# Substitutions in a nanobody against a bacterial nucleotidyl transferase domain

The target is a bacterial polymerase nucleotidyl transferase domain-containing protein.

Target sequence: MASKEKILSVLKGKRAYLQNHFSVSNIALFGSHVRDDAHEASDIDILVSLLEPTFDHYMELKFYLEELLGCQVDLVLENTVKKRLQAVIQQEAVYV

Starting nanobody, numbered sequentially along the chain: QVQLQESGGGLVQAGGSLRLSCAASRSIGYPYFVNWYRQPPGMQRELVATISSSGRTNYADSVKGRFTISRDRARNTVYLQMNSLKPEDTGVYYCNAERADIELGSILSYWGQGTQVTVSS

Here is the predicted structure of the unmutated complex.
């Protein structure tokens, strides 16, 4: 299982690519990998904002991240998170 | 350690076709992404097409439907078939290969020298 620090390092290395080619304006890691309770089968929880959040753009990004990270990715669009959950996620999220 | 060699560029009339090749000196490793970028005269380098080790492809909107990226695993070679070429496709085309190593938290990146494509009107 890749550590939080290694996942973040790979995402940081791709920040410009994600911005320029997937229109990512914001990206963060949250969930079990941040809380140190991830196990080998755990998905990587990633919070993103997209400038053009079409279904195709979402799925293309999801598949790209899964191949980049070698693990299934639970990709969550920031604007779809209910208001109450936004505060909880922001407290735990580690932005790239 | 991995060397990339592009070939297949040249001068072509608008509406014509070219096939670019990107040959790797050895296997890139897994997982990988191979990208074609282009740099038009006086402009910044822009992504054109990507193929991943799983075979997923992605294209810039400006080339969608006209360009096809593919690979020959036995020859460690990635191709870019460019059809219905326009003068706007003129530029230096670069091959870029990347291998993510999530266990090391790093990305290895390799670039070719570029091949010139010129589309005359």
């Amino acid at each position: 299982m890749a550590s939080k620090e290694k996942i973040l390092s790979v995402l940081k290395g791709k920040r410009a690519y994600l911005q320029n080619h997937f229109s990512v304006s914001n990206i963060a890691l949250f969930g079990s990998h941040v809380r140190d309770d991830a196990h080998e089968a755990s998905d990587i929880d990633i919070l993103v904002s997209l400038l053009e959040p079409t279904f195709d753009h979402y799925m293309e990004l999801k598949f790209y991240l899964e191949e980049l990270l070698g693990c299934q990715v639970d990709l969550v669009l920031e604007n779809t998170v209910k208001k109450r959950l936004q505060a909880v996620i922001q407290q735990e999220a580690v932005y790239v | 350690q991995v060397q990339l060699q592009e070939s297949g560029g040249g001068l072509v009339q608008a509406g014509g076709s070219l096939r670019l090749s990107c040959a790797a000196s050895r296997s890139i490793g897994y997982p990988y992404f191979v990208n074609w970028y282009r740099q038009p005269p006086g402009m910044q380098r822009e992504l054109v097409a990507t193929i991943s080790s799983s075979g997923r492809t992605n294209y810039a909107d400006s080339v969608k439907g006209r360009f096809t990226i593919s690979r020959d695993r036995a020859r460690n070679t990635v191709y870019l078939q460019m059809n219905s070429l326009k003068p706007e496709d003129t530029g230096v085309y670069y091959c870029n290969a990347e291998r993510a190593d999530i266990e090391l938290g790093s990305i290895l990146s390799y670039w070719g020298q570029g091949t010139q494509v010129t589309v005359s009107s």

All structures and binding outcomes here are computed predictions, and none has been checked by experiment.

## Y32F, N35I and S106E

Problem. What verdict would you give Y32F and N35I in CDR1, together with S106E in CDR3, for predicted binding?

Solution. Favourable; predicted binding goes up, and this mutant becomes the baseline. Before and after, binder positions 32, 35 and 106 only graze target E67, Y17 and V10, respectively. Binder P31 now rests against E67. Isoleucine may suit the Y17 ring better than polar asparagine does, but no single substitution can take the credit.

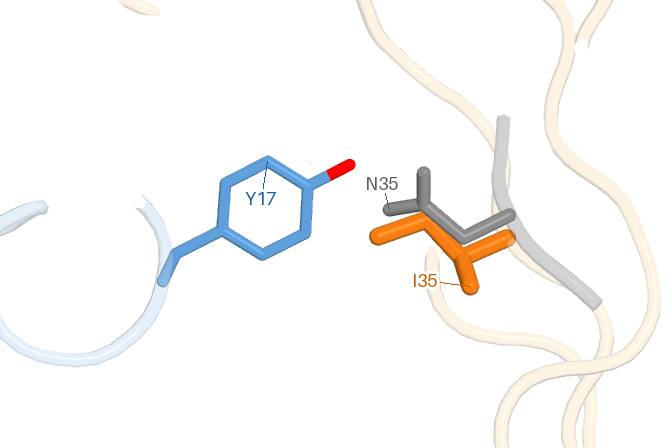
N35I beside target Y17, with the old side chain in gray, the new one in orange and the target in blue. In every panel, a dashed line is a polar contact in that particular model; only those that persist from model to model count as bonds in the text.

## Y30H, F33M and T50S

Problem. Is predicted binding preserved, improved or reduced following Y30H and F33M in CDR1 and T50S in CDR2?

Solution. Reduced, so the baseline stays. Binder F33 lies against the target's helical residues Y64, E67 and L68, whereas methionine keeps only Y64, and neighbouring F32 takes up contact with all three. Positions 30 and 50 lose their light touches on target E67 and Y17. Binder S53 also loses its backbone hydrogen bond to E67, while P31 and I102 lose packing. Removing the F33 ring is a plausible cause, though not an isolated one.

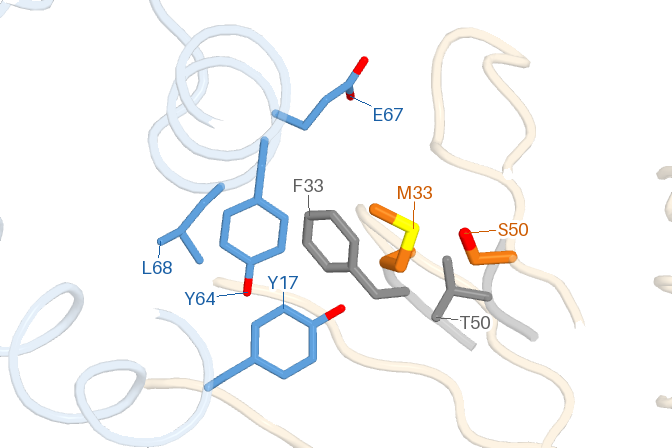
F33M and T50S with target Y17, Y64, E67 and L68.

## L108Y

Problem. Does the CDR3 mutant L108Y gain or lose predicted affinity?

Solution. It gains predicted affinity, and Y108 joins the baseline. Neither leucine nor tyrosine makes lasting contact with the target here. Elsewhere, binder I35 settles against target Y17, and binder I102 reaches target L69. The effect appears indirect, perhaps through the way CDR3 is supported.

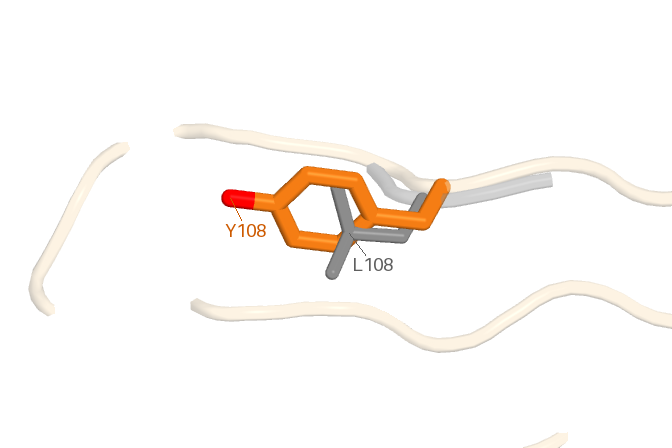
L108Y, with no target residue near enough to be drawn.

## S54N

Problem. Does S54N in CDR2 weaken or strengthen modelled binding?

Solution. Neither; modelled binding is about steady, and the baseline keeps serine. Both residues hydrogen-bond to target E67 through backbone and side chain. Asparagine adds some packing there, but either small donor seems sufficient for this carboxylate.

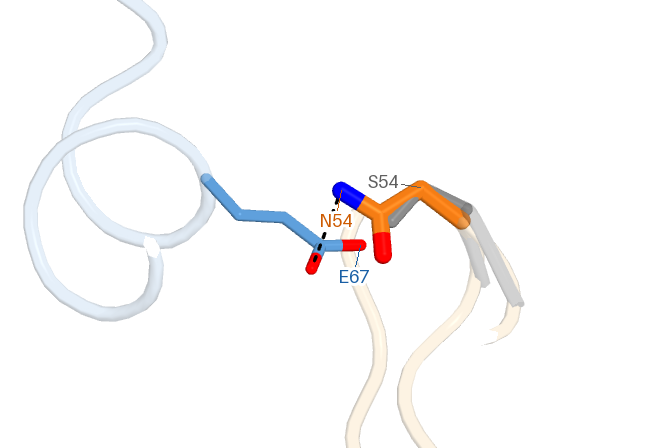
S54N beside target E67.

## S53A

Problem. How would you judge S53A, in CDR2, for predicted binding?

Solution. Strongly unfavourable; predicted binding falls sharply, and the baseline stands. Binder S53 makes backbone and side-chain hydrogen bonds to target E67, which alanine merely brushes. Binder F33 loses target E67 and L68, and P31 loses E67, while F32 moves onto Y64, E67 and L68. Alanine apparently gives up the polar anchoring and supplies nothing else to keep the loops in place.

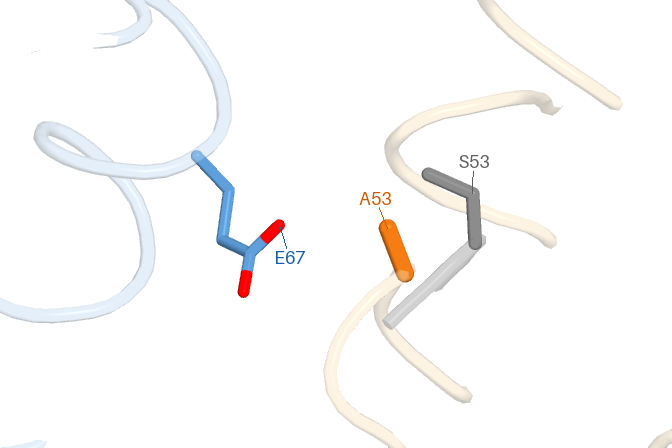
S53A beside target E67.

## A100F

Problem. Following A100F in CDR3, is computed binding preserved, improved or reduced?

Solution. Greatly reduced, so alanine stays. Phenylalanine turns a marginal contact with target L68 into close packing. However, binder F33 loses L68, and binder P31 and I35 lose their packing against target E67 and Y17. The large ring probably crowds its neighbours, costing more than it adds.

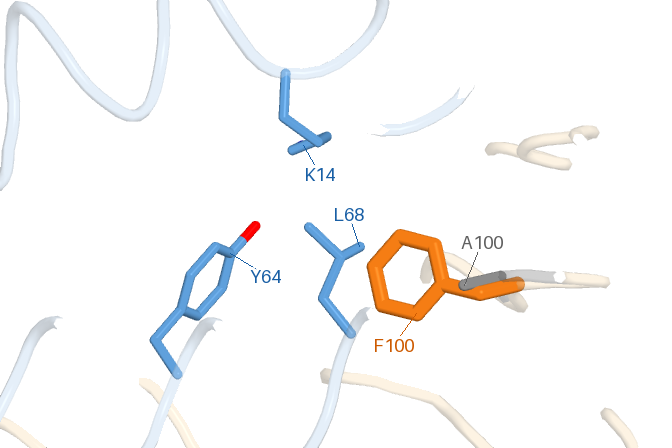
A100F with target K14, Y64 and L68.

## S53P

Problem. Tell me whether the CDR2 mutant S53P gains or loses predicted affinity.

Solution. It gains predicted affinity, and P53 is carried forward. Proline trades both of serine's hydrogen bonds to target E67 for packing against that residue. Binder A100 now fits against target V10 and L68, although binder P31 loses E67. Alanine also lacks the hydrogen bonds, so the difference may lie in proline's ring, which restricts the backbone and could hold CDR2 in a suitable shape.

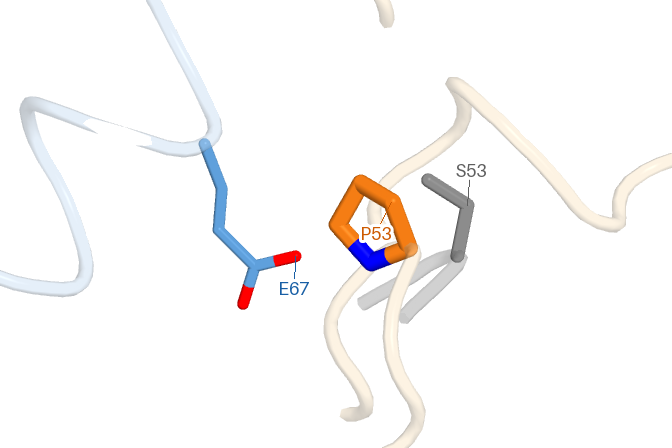
S53P beside target E67.

## F33R, G105D and I107T

Problem. Does F33R in CDR1, combined with G105D and I107T in CDR3, weaken or strengthen predicted binding?

Solution. It weakens predicted binding severely, and the baseline stays. The mutant has no reliable placement on the target. In the baseline, F33 covers target Y64, E67 and L68, the G105 backbone hydrogen-bonds to target S9, and I107 lies along target V10, G13 and K14. All three sites become charged or polar at once, so the blame cannot be divided.

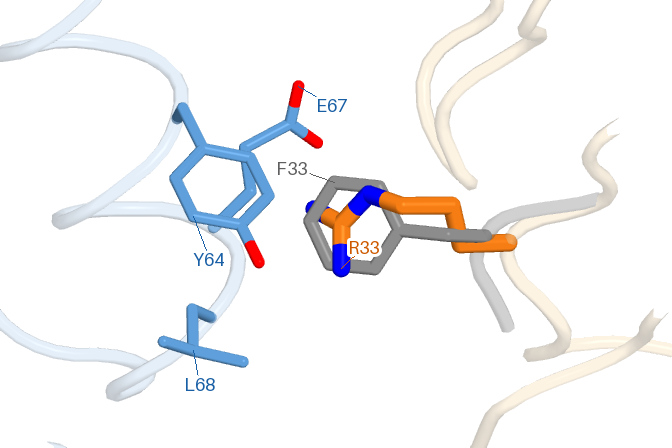
F33R, with the mutant laid onto the baseline's pose, near target Y64, E67 and L68.

## F33L

Problem. What is your verdict on the CDR1 substitution F33L for modelled binding?

Solution. Very unfavourable; modelled binding drops steeply, and F33 stays. Phenylalanine spans target Y64, E67 and L68, but with leucine no dependable complex emerges. Since leucine is also hydrophobic, the patch seems to require the breadth or flatness of a ring.

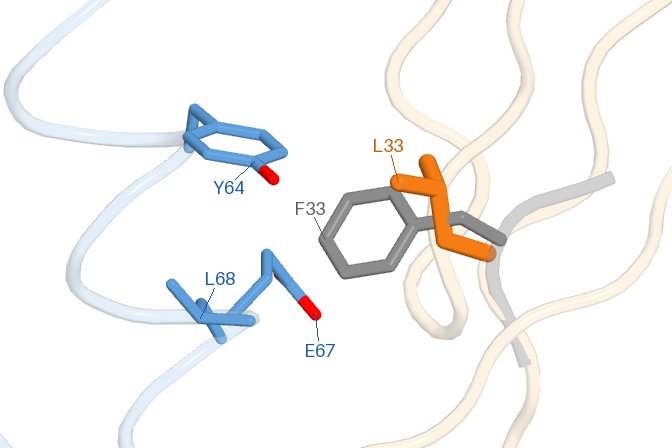
F33L with target Y64, E67 and L68.

## F33N, L104D and E106W

Problem. Is predicted binding preserved, improved or reduced by F33N in CDR1 with L104D and E106W in CDR3?

Solution. Heavily reduced; the baseline is unchanged. The mutant's position on the target is too uncertain to assign contacts. Binder L104 and E106 only skim target K6 and V10 in the baseline, while F33 covers the Y64 patch. Given F33L, a small polar residue at 33 could be enough to explain the loss, though the other substitutions may contribute.

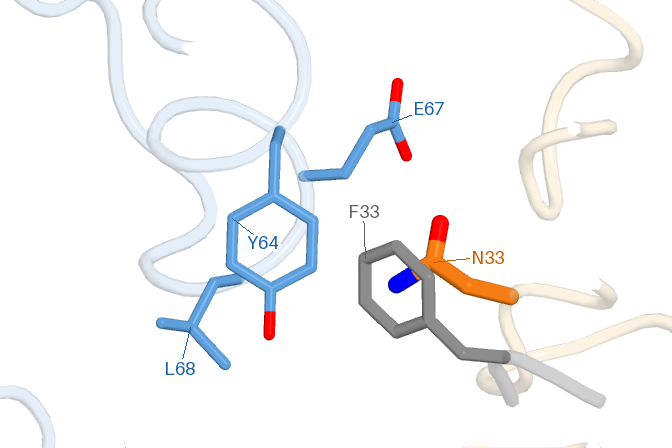
F33N with target Y64, E67 and L68.

## F33G

Problem. Does the CDR1 mutant F33G gain or lose computed affinity?

Solution. It loses a great deal of computed affinity and is set aside. With no side chain to lay across target Y64, E67 and L68, the nanobody docks differently, and G33 sits loosely near target F55 and M59. This suggests that the ring helps determine the whole binding orientation.

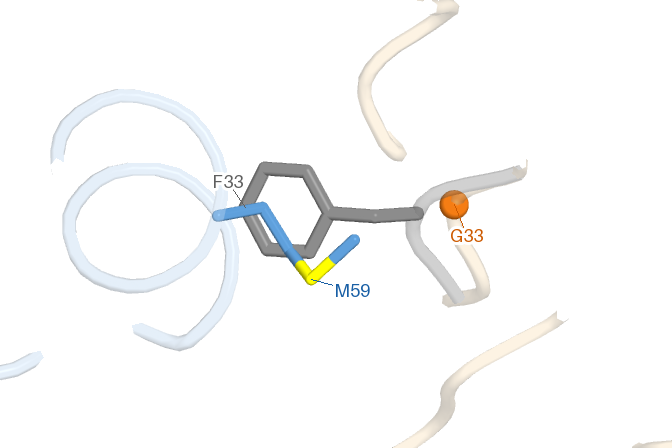
F33G, with the old binder laid onto the new pose, near target M59.

## E98Y

Problem. Does E98Y in CDR3 weaken or strengthen expected binding?

Solution. It weakens expected binding greatly, so glutamate stays. Binder E98 lies against target K14 and forms a salt bridge with it, whereas the mutant finds no convincing binding arrangement. Tyrosine removes the complementary charge and adds bulk, and either could be responsible.

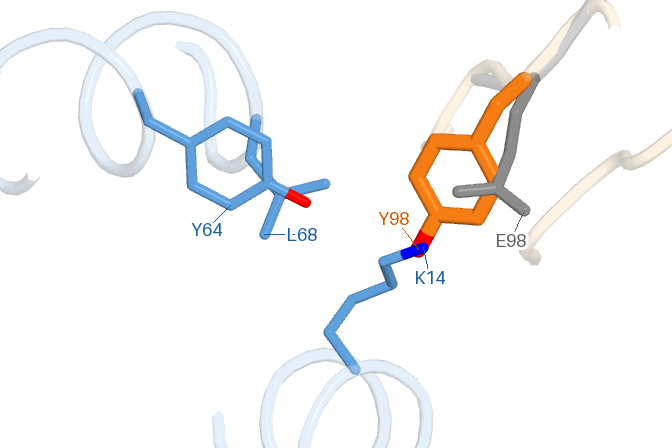
E98Y, with the mutant laid onto the baseline's pose, near target K14, Y64 and L68.

## S52T, L104E and G105D

Problem. What verdict would you give S52T in CDR2, with L104E and G105D in CDR3, for predicted binding?

Solution. Strongly unfavourable; predicted binding goes far down, and the baseline holds. The mutant cannot be placed with confidence. In the baseline, S52 hydrogen-bonds to target E67, L104 grazes target K6, and the G105 backbone bonds to target S9. Glycine may allow a close approach that aspartate blocks. However, both mutants containing G105D carry other substitutions, so its role remains uncertain.

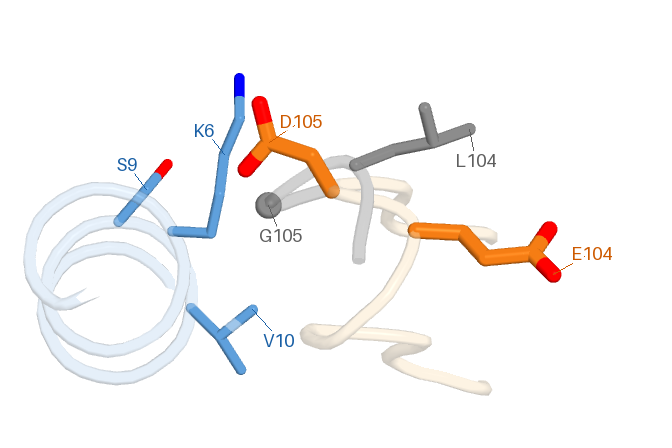
G105D and L104E, with the mutant laid onto the baseline's pose, near target K6, S9 and V10.

## P53I

Problem. Is modelled binding preserved, improved or reduced following P53I in CDR2?

Solution. Sharply reduced, so proline remains. P53 rests against target E67, but isoleucine yields no trustworthy complex. It offers neither serine's hydroxyl nor proline's backbone constraint, and its branched side chain may be too bulky. Along with S53A, this argues that nonpolar character alone does not explain proline's advantage.

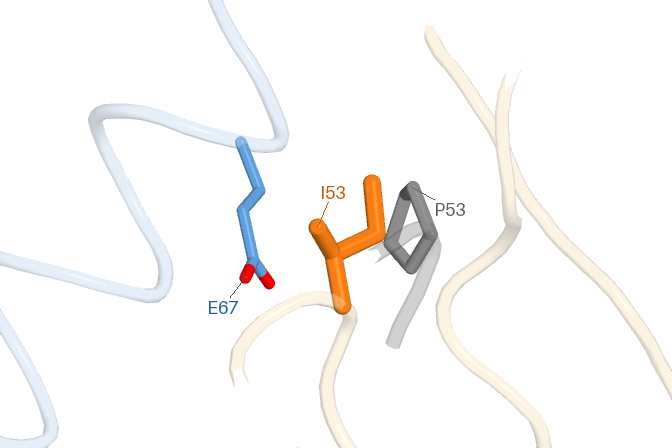
P53I beside target E67.

## E103M

Problem. Tell me whether the CDR3 mutant E103M gains or loses predicted affinity.

Solution. Neither; predicted affinity is essentially unchanged, and the baseline keeps E103. Glutamate lightly touches target M1, A2 and K6, while methionine lies more closely against M1 and A2. These two belong to the target's N-terminal loop, where extra packing may be worth little because chain ends are often mobile.

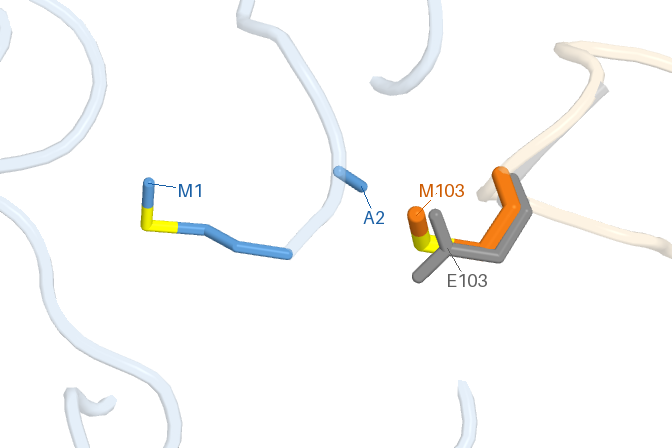
E103M with target M1 and A2.

## I107T

Problem. Does I107T alone, in CDR3, weaken or strengthen predicted binding?

Solution. It weakens predicted binding, and isoleucine stays. I107 covers target V10, G13 and K14, while threonine loses G13. Binder I35 and I102 also lose their packing against target Y17 and L69. G13 has no side chain, so the longer, nonpolar isoleucine probably fills that shallow spot on the helix better. The loss is milder than with F33R and G105D added, suggesting that at least one of those also does harm.

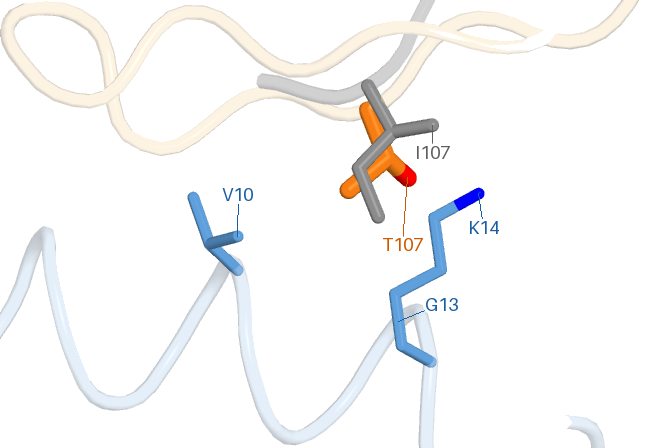
I107T with target V10, G13 and K14.

## What this target wants from a binder

The best design carries Y32F, N35I, S53P, S106E and L108Y. Its modelled interface is confident, and its predicted binding is far better than the starting nanobody's.

Final sequence: QVQLQESGGGLVQAGGSLRLSCAASRSIGYPFFVIWYRQPPGMQRELVATISPSGRTNYADSVKGRFTISRDRARNTVYLQMNSLKPEDTGVYYCNAERADIELGEIYSYWGQGTQVTVSS

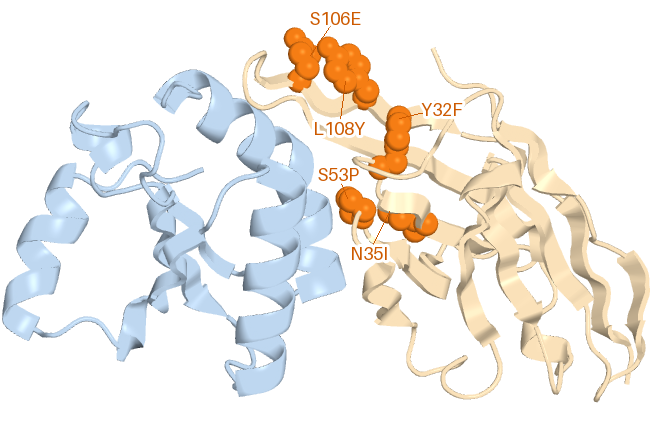
The whole final complex, with the target in pale blue, the binder in pale orange and side chains that differ from the start as orange spheres.

On the helix bearing target Y64, E67 and L68, the predictions favor phenylalanine at binder position 33, though other aromatics are untested. Small hydrogen-bond donors at binder 52 and 54 engage E67, with asparagine tolerated at 54. Between them, proline is preferred and serine comes next. Binder R56 adds packing against target F63.

On the target's N-terminal side, the predictions favor glutamate at binder 98 to pair with K14, and isoleucine at 107 to cover V10, G13 and K14. A small A100 fits against target V10 and L68, and the G105 backbone bonds to target S9. Nonpolar binder residues complete the interface: I102 meets A2, I7 and L69, I35 meets Y17, and framework L47 meets Y17 and H21. Y108 appears to help without touching the target.

The predictions argue against removing the ring at binder 33, placing alanine or isoleucine at 53, tyrosine at 98, a bulky ring at 100 or threonine at 107. Aspartate at 105 is suspect but unproven. Extra packing at 54 or 103 brings no clear predicted benefit, so a new contact is best judged by what happens to the rest of the interface.